# Substitutions in a nanobody against HpaR

The target is HpaR from Paracoccaceae.

Target sequence: MGPFRDMLATSGVNEQKWRVLRVLQERGPLELSQVAAEAVLLLSSLTRMVGPMVDEGLISRMTPPEDRRKTIVAITPAGLALVNAHAAHSTAILGRIEAEFGRKRLEALLDLLEDLQKLDLRNGSTAASTRTKR

Starting nanobody, numbered sequentially along the chain: EVQLVESGGGVVQPGGSLRLSCVASRIISSIPWIAWYRQTPGNQRDWLATIYNDGSTVYADSVKGRFTVSRDNAKNTVYLQMNSLRPEDTALYYCRDGTSDYWGQGTLVTVSS

Predicted starting complex, target first:
Amino acid sequence: MGPFRDMLATSGVNEQKWRVLRVLQERGPLELSQVAAEAVLLLSSLTRMVGPMVDEGLISRMTPPEDRRKTIVAITPAGLALVNAHAAHSTAILGRIEAEFGRKRLEALLDLLEDLQKLDLRNGSTAASTRTKR
Amino acid sequence: EVQLVESGGGVVQPGGSLRLSCVASRIISSIPWIAWYRQTPGNQRDWLATIYNDGSTVYADSVKGRFTVSRDNAKNTVYLQMNSLRPEDTALYYCRDGTSDYWGQGTLVTVSS
């Protein structure tokens, strides 16, 4: 159970980072609200991600002198390397799982994991966490 | 006031090369990045490449391997070297630093077939 829970937590965070990096890879530097819209993220969620992603060296940010409420972000070479490596790694892992586990079983498992990832358990939503059928 | 001025556009045959210049009105080492874009009539602007103040670069997949961005801090200039040009590269080219919402006049590149 520990490795499974770790995989779920890591997968969710990496997916959101990956979506942000993909948008910037395709569009170049963008204002943060535009990134949120195109990555299909709440602006509040993206705003909390920016600091850590800058600290990791994945993106760079600036605030225009004319409007300090705006934040423009751009993908770095390290961020580009991460998005490319993440795509290749995920493909390799899924390929190995598919070969050993079976496509139909894997697709069913991924559907269930996706449903599970939609649950927000951070704030003690006990009713949601006691449900055992999905 | 315009802070970045593009130049070097022109008419070139398919397969040809051009080098565009982006001259800054202030010291480019104080600008975190400068990016190149292009726009065809009736379409939105496409990002092409970004160069950072440390000299590192990133490229859009559409131009990777054909276009190279470089900088010369002493001349306050960023360059876009465009090789193996095709008619699809015909566009108005812009450089921007991301600190302003305004676009300059750009420089026109025409690749005639």
């Amino acid at each position: 159970m520990g490795p499974f829970r770790d995989m779920l937590a890591t997968s969710g965070v990496n997916e959101q980072k990956w979506r942000v990096l993909r948008v910037l890879q395709e569009r170049g530097p963008l204002e943060l609200s535009q990134v949120a819209a195109e990555a299909v993220l709440l602006l509040s969620s993206l705003t909390r991600m920016v600091g850590p992603m800058v600290d990791e060296g994945l993106i760079s940010r600036m605030t225009p002198p004319e409007d300090r409420r705006k934040t423009i972000v751009a993908i770095t070479p390290a961020g580009l390397a991460l998005v490319n490596a993440h795509a290749a790694h995920s493909t390799a892992i899924l390929g190995r799982i598919e070969a050993e586990f079976g496509r139909k079983r894997l697709e069913a498992l991924l559907d269930l994991l996706e449903d599970l990832q939609k649950l927000d358990l951070r704030n003690g939503s006990t009713a949601a966490s006691t449900r055992t059928k999905r | 006031e315009v802070q970045l001025v593009e130049s070097g556009g022109g008419v070139v045959q398919p397969g040809g090369s051009l080098r565009l210049s982006c001259v800054a009105s202030r010291i480019i080492s104080s600008i975190p990045w400068i990016a190149w874009y292009r726009q065809t009539p009736g379409n939105q602007r496409d990002w092409l490449a970004t160069i950072y103040n440390d000299g590192s670069t990133v490229y859009a997949d559409s131009v990777k391997g054909r276009f190279t961005v470089s900088r010369d801090n002493a001349k306050n200039t960023v360059y876009l070297q465009m090789n193996s040009l095709r008619p699809e590269d015909t566009a108005l080219y812009y450089c921007r630093d991301g600190t302003s919402d305004y676009w300059g006049q750009g420089t026109l590149v025409t690749v005639s077939s």

All structures and changes in binding are computed predictions, and none has been checked by experiment.

## Contacts with the target's strands and P77

The first design combines P32G, W33R and V58D. In the starting nanobody, P32 rests on target M62, V58 on target P77, and W33 spans target P29, S60, R61, M62, I72, V73 and A74. Binding-wise, the variant is predicted to be severely impaired. It has no reliable placement, plausibly because charges replace side chains that cover largely nonpolar surface.

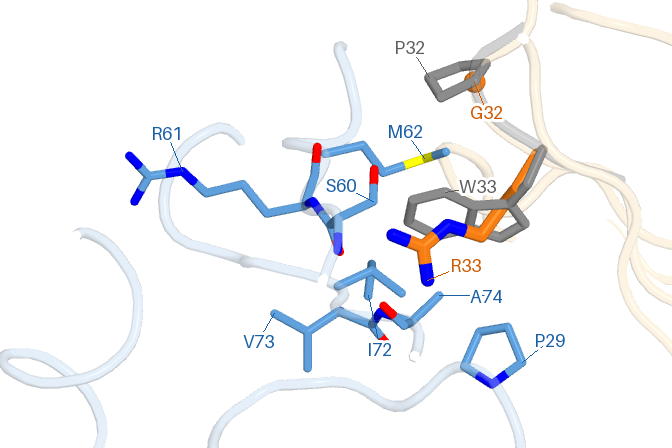
W33R and P32G are overlaid on the earlier pose, with old side chains gray, new ones orange and target residues, including P29, M62 and I72, blue. Here and below, any dashes link polar atoms that lie close in one sampled model; the text goes by what most predictions agree on, which may be fewer bonds.

S56F and D101N alter a serine lying against target P77 and an aspartate that forms a salt bridge with target K70. With this pair, the nanobody is expected to bind far more loosely. No dependable complex emerges, so the lost charge and the added bulk both remain possible causes.

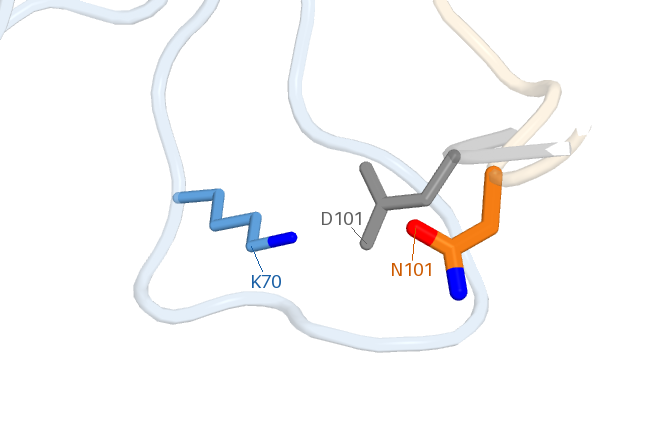
D101N is overlaid on the earlier pose beside target K70.

W33Q and S56L replace the tryptophan on the target's strands and the serine on target P77. According to the structural model, they greatly decrease binding. The pose is uncertain, but glutamine probably cannot supply the broad, flat surface of an indole ring.

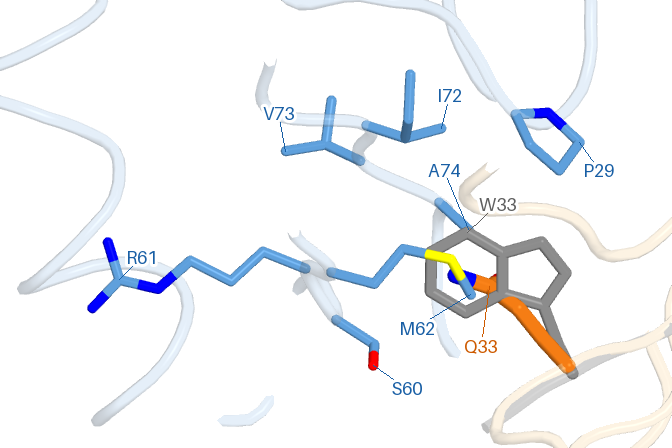
W33Q is overlaid on the earlier pose near target P29, M62 and I72.

A35V, S56K and D101M change residues touching target P29, P77 and K70, respectively. In their presence, predicted binding appears diminished. V35 and K56 keep the same partners, while M101 trades the salt bridge for a backbone hydrogen bond to target E66, which binder S100 also bonds. These new bonds apparently do not offset the combined cost of the substitutions.

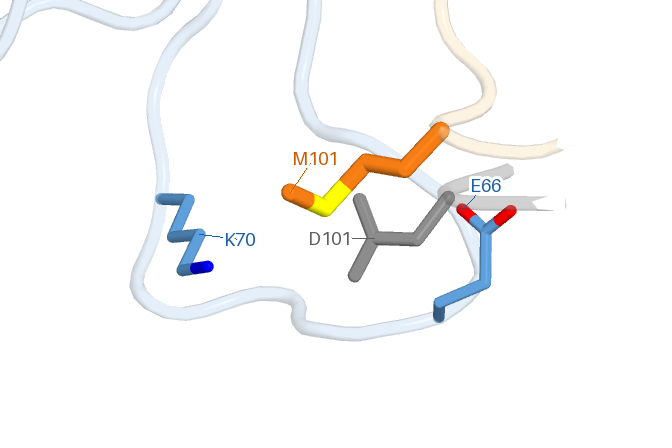
D101M is shown with target E66 and K70.

W33F shrinks the ring on the target's strands, and A35L enlarges a residue touching target P29. Predicted binding is strongly impaired, and the model settles on no trustworthy arrangement. Reduced ring coverage or crowding near target P29 could be responsible.

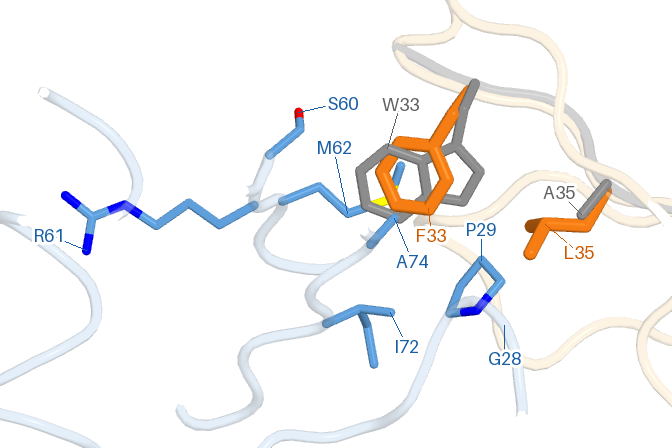
W33F and A35L are overlaid on the earlier pose near target G28, P29 and M62.

P32L and W33I replace neighbours that both contact target M62. This variant is modelled to bind more loosely than the working design, which is still the starting sequence. L32 finds no lasting partner and I33 retains only target M62, suggesting that a branched aliphatic side chain covers too little of this surface.

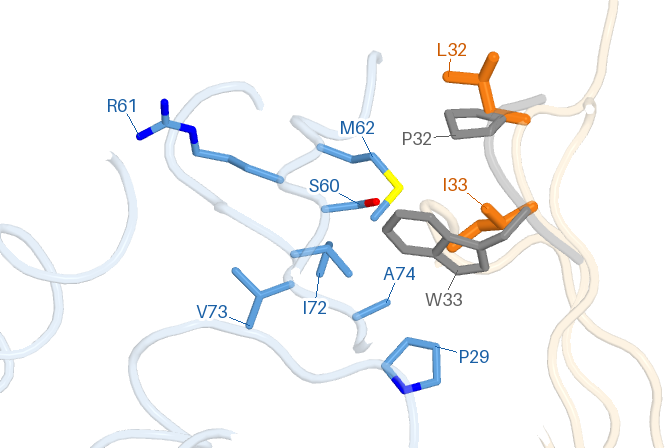
W33I and P32L are shown with target P29, M62 and I72.

## CDR3 and the surface around target M62

Y52P removes a tyrosine that hydrogen-bonds to the backbone of target I75, while T99Y enlarges a threonine resting on target M62. The model indicates a large decrease in binding and offers no reliable pose. Proline cannot reproduce the tyrosine's bond and may distort CDR2, although Y99 could also contribute.

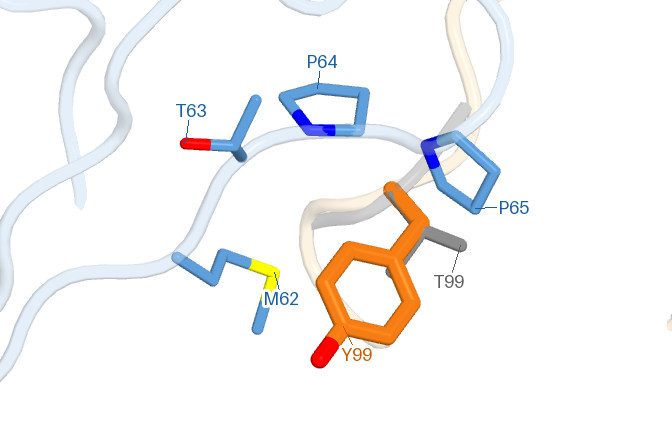
T99Y is overlaid on the earlier pose beside target M62, T63, P64 and P65.

W33Y, D97G and T99I all involve target M62, which W33 and T99 lie against and D97 only grazes. In their presence, predicted binding appears essentially unaffected, and they are not carried forward. Y33 keeps target P29, M62 and I72, while I99 reaches target E31, P64, K70 and I72. Binder P32 gains target P65 and binder Y52 gains target M62, but binder W47 leaves target P29 and the D101 salt bridge breaks. The gains and losses may roughly cancel.

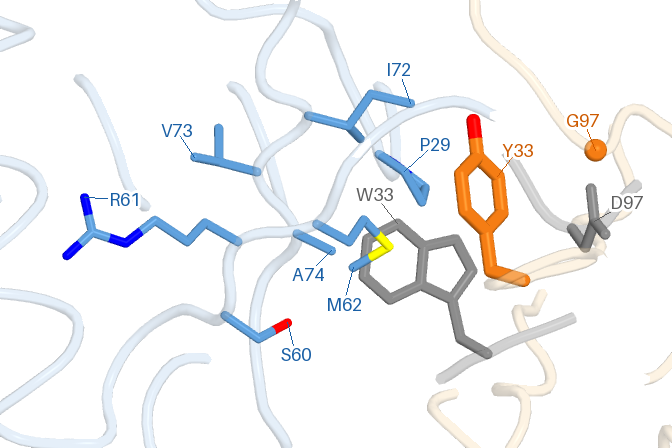
W33Y and D97G are shown with target P29, M62 and I72.

W33F, S56W and T99M change the residues on the target's strands, P77 and M62, respectively. In terms of computed binding, the variant is heavily impaired, with no credible complex to inspect. Both designs containing F33 fare badly, as do all those enlarging S56, but neither change is tested alone.

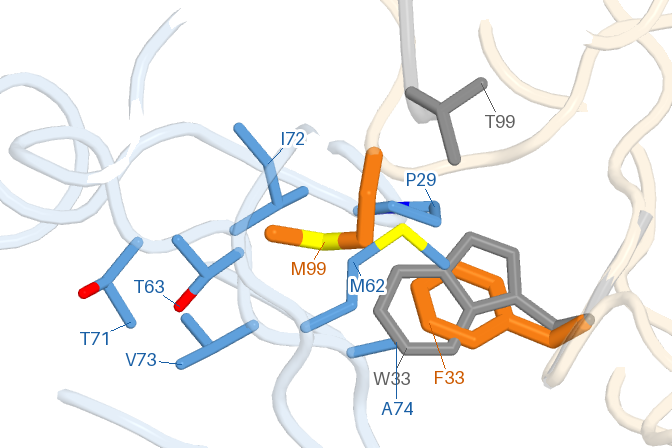
W33F and T99M are overlaid on the earlier pose near target P29, M62 and I72.

G98I adds a side chain where glycine only brushes target M62, P64 and I72, and S100D changes a residue with no stable partner. The nanobody is predicted to bind more tightly, and this becomes the working design. I98 settles against target P29 and I72, which binder W33 gives up, and binder P32 leaves target M62. Nonpolar packing by isoleucine is a plausible reason, though D100, still without a steady contact, may act indirectly.

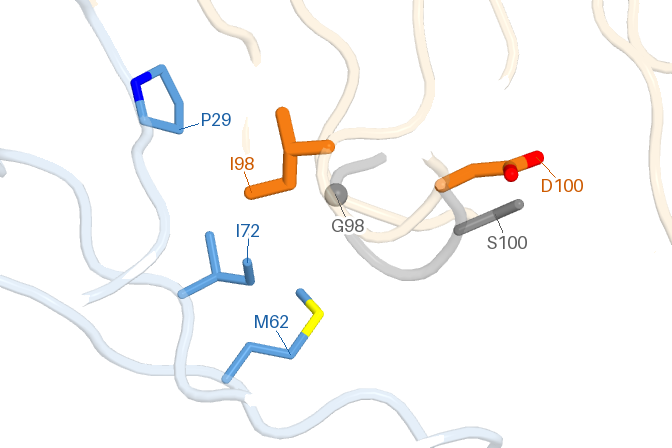
G98I and S100D are shown with target P29, M62 and I72.

## CDR2 at target I75 and CDR3 at target K70

T50I and R96Y change residues that skim target P29, while Y52T removes the ring that rests on target A74 and bonds to the I75 backbone. According to the model, binding decreases relative to the new working design. I50 now meets target P29 and binder W33 gains target I72 and V73, but T52 and Y96 hold no steady contacts. Binder V58 loses target L80, the salt bridge breaks, and binder D100 approaches the like-charged target E66. These costs probably outweigh the added packing.

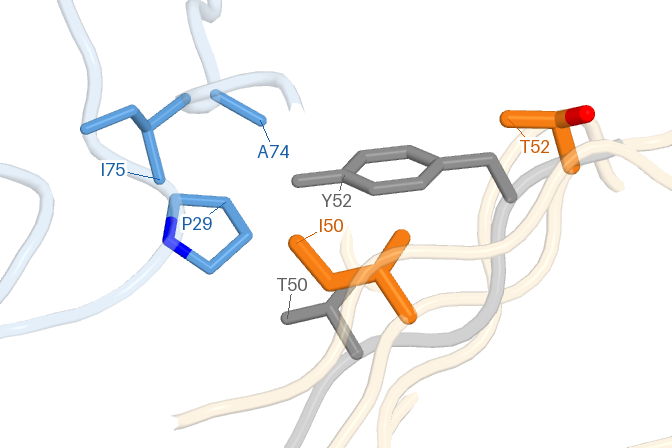
T50I and Y52T are shown with target P29, A74 and I75.

Y52N, I98L and D101S alter the bond to target I75, the packing on target P29 and I72, and the salt bridge. With these present, predicted binding is sharply diminished. The placement is unreliable, but asparagine is probably too short to stand in for tyrosine, and serine offers no charge to target K70.

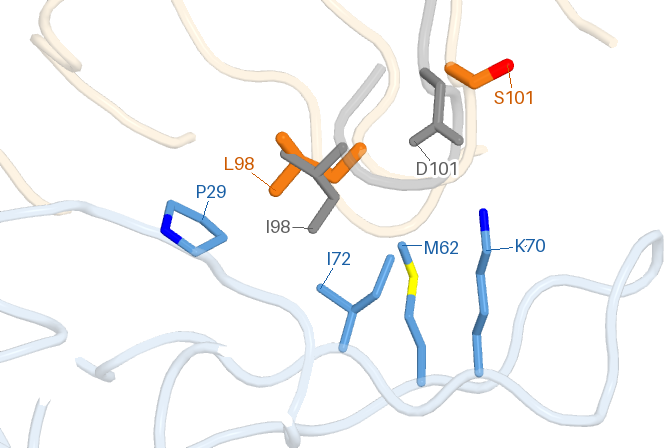
I98L and D101S are shown with target P29, M62, K70 and I72.

I34M and D100S change residues without stable target partners, while I98D replaces the isoleucine on target P29 and I72. Binding-wise, the variant is computed to be greatly impaired. No firm pose results, and a carboxylate facing nonpolar residues is one likely liability.

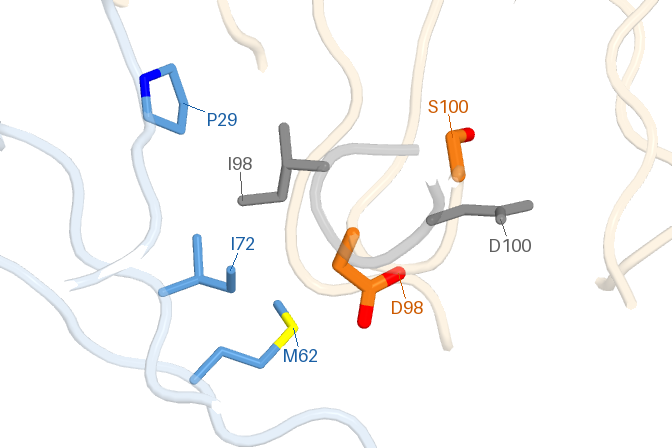
I98D and D100S are overlaid on the earlier pose near target P29, M62 and I72.

Y52F strips the hydroxyl from the tyrosine bonded to target I75, and V58L lengthens a residue lying on target T76, P77 and L80. This nanobody is expected to bind more loosely. F52 stays on target A74 without the hydrogen bond, while L58 keeps its partners and adds target I75. Because packing survives, the missing hydroxyl is the likelier cause.

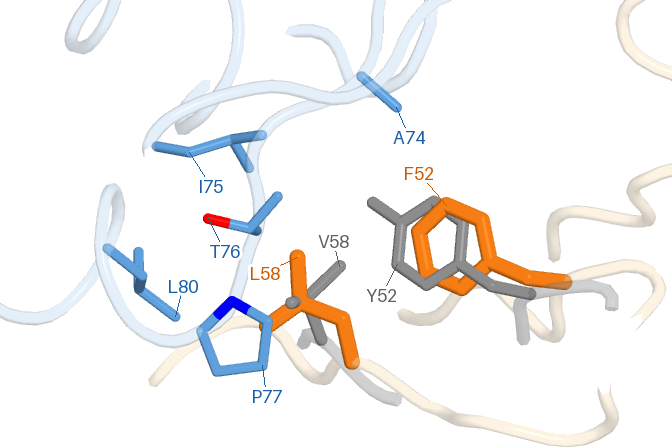
V58L and Y52F are shown with target A74, I75, T76, P77 and L80.

T57K changes a residue at the edge of target P77, I98K replaces the contact with target P29 and I72, and D101Q neutralizes the partner of target K70. The model predicts a steep decrease in binding and cannot place the nanobody with confidence. A more positive CDR3 may be poorly suited to a nonpolar patch bordered by lysine.

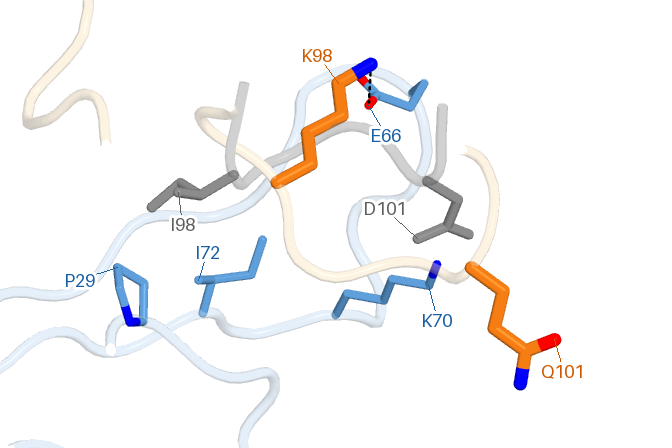
I98K and D101Q are shown with target P29, E66, K70 and I72.

Y52H and D101F replace the polar partners of target I75 and K70, and Y59L changes a residue that grazes target L80. In their presence, modelled binding appears diminished. H52 has no persistent contact, L59 remains marginal, and F101 lies against target E66. That packing seems a poor exchange for the hydrogen bond and salt bridge.

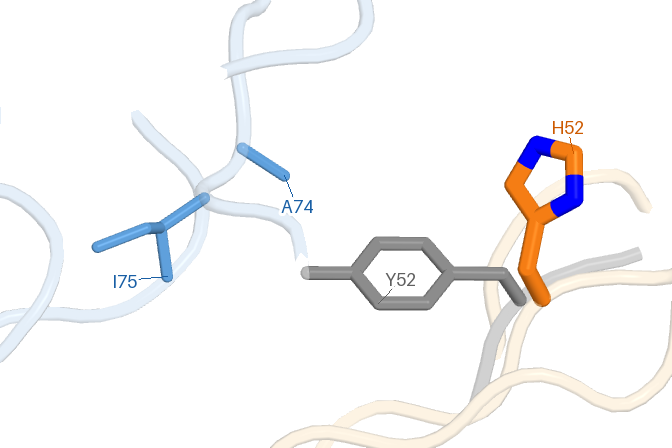
Y52H is shown with target A74 and I75.

## CDR1 and the strand at target S60

P32F and N53D change residues with no steady contact in the working design, while I98G removes the side chain on target P29 and I72. Predicted binding is greatly improved, and this becomes the working design, with D100 retained. F32 rests on target S60, D53 has no stable partner, and G98 only brushes target M62. Binder W33 shifts from target S60, R61 and M62 back to P29 and I72, and framework Y37 bonds to the backbone of target P29. Phenylalanine and glycine may together permit a better seating, although no substitution is isolated.

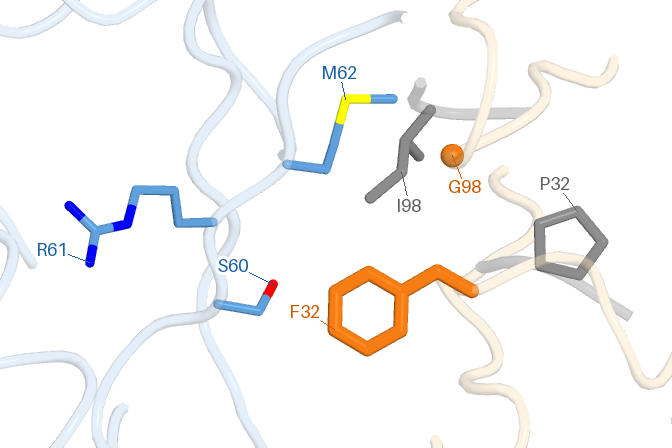
I98G and P32F are shown near target S60, R61 and M62, with the old binder overlaid on the new pose.

F32L replaces the ring on target S60, G98S enlarges the glycine near target M62, and Y102F alters a tyrosine hydrogen-bonded to target E66. The variant is predicted to bind far more loosely. L32 and S98 make only glancing contact, and F102 disengages. Binder W33 gains target A74, but binder V58 and D101 lose target L80 and P64, respectively, and binder D100 nears the like charge of target E66. The lost ring and hydroxyl may both matter.

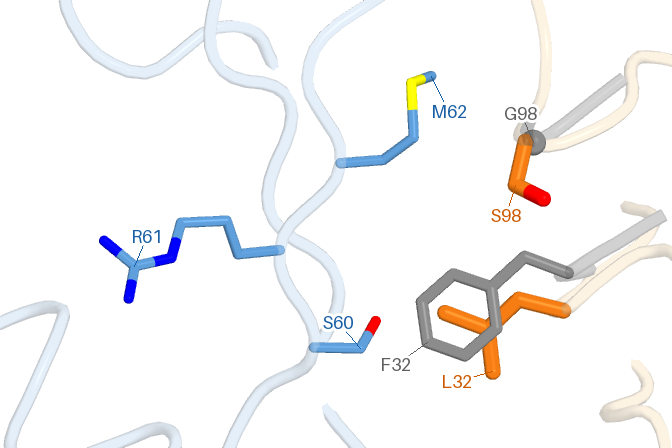
F32L and G98S are shown with target S60, R61 and M62.

## The interface as a whole

The best design carries P32F, N53D and S100D. It is predicted to bind far better than the start, with a confidently modelled interface.

Final sequence: EVQLVESGGGVVQPGGSLRLSCVASRIISSIFWIAWYRQTPGNQRDWLATIYDDGSTVYADSVKGRFTVSRDNAKNTVYLQMNSLRPEDTALYYCRDGTDDYWGQGTLVTVSS

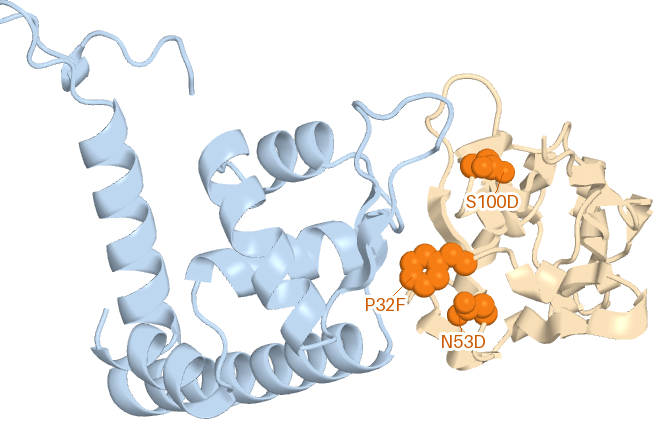
The whole final complex shows the target in pale blue and the binder in pale orange, with side chains that differ from the start as orange spheres.

The predictions favor aromatic and nonpolar packing from the binder: F32 on target S60, W33 on target P29 and I72, W47 on target R27, G28 and P29, and V58 on target T76, P77 and L80. Tyrosine is tolerated at binder position 33 in one combination. Small residues are favored at binder positions 35 and 56, while position 98 depends on context, with isoleucine favored in one design and glycine in the best.

They also favor polar anchors. Binder Y52 bonds to target S60 and the I75 backbone, Y37 and R96 to the backbone of target P29, and Y102 to target E66, while acidic D101 pairs with target K70. The predictions argue against replacing binder Y52 or D101, placing non-aromatic residues at position 33, or putting charge at position 98. Since every design combines substitutions, these preferences remain inferences.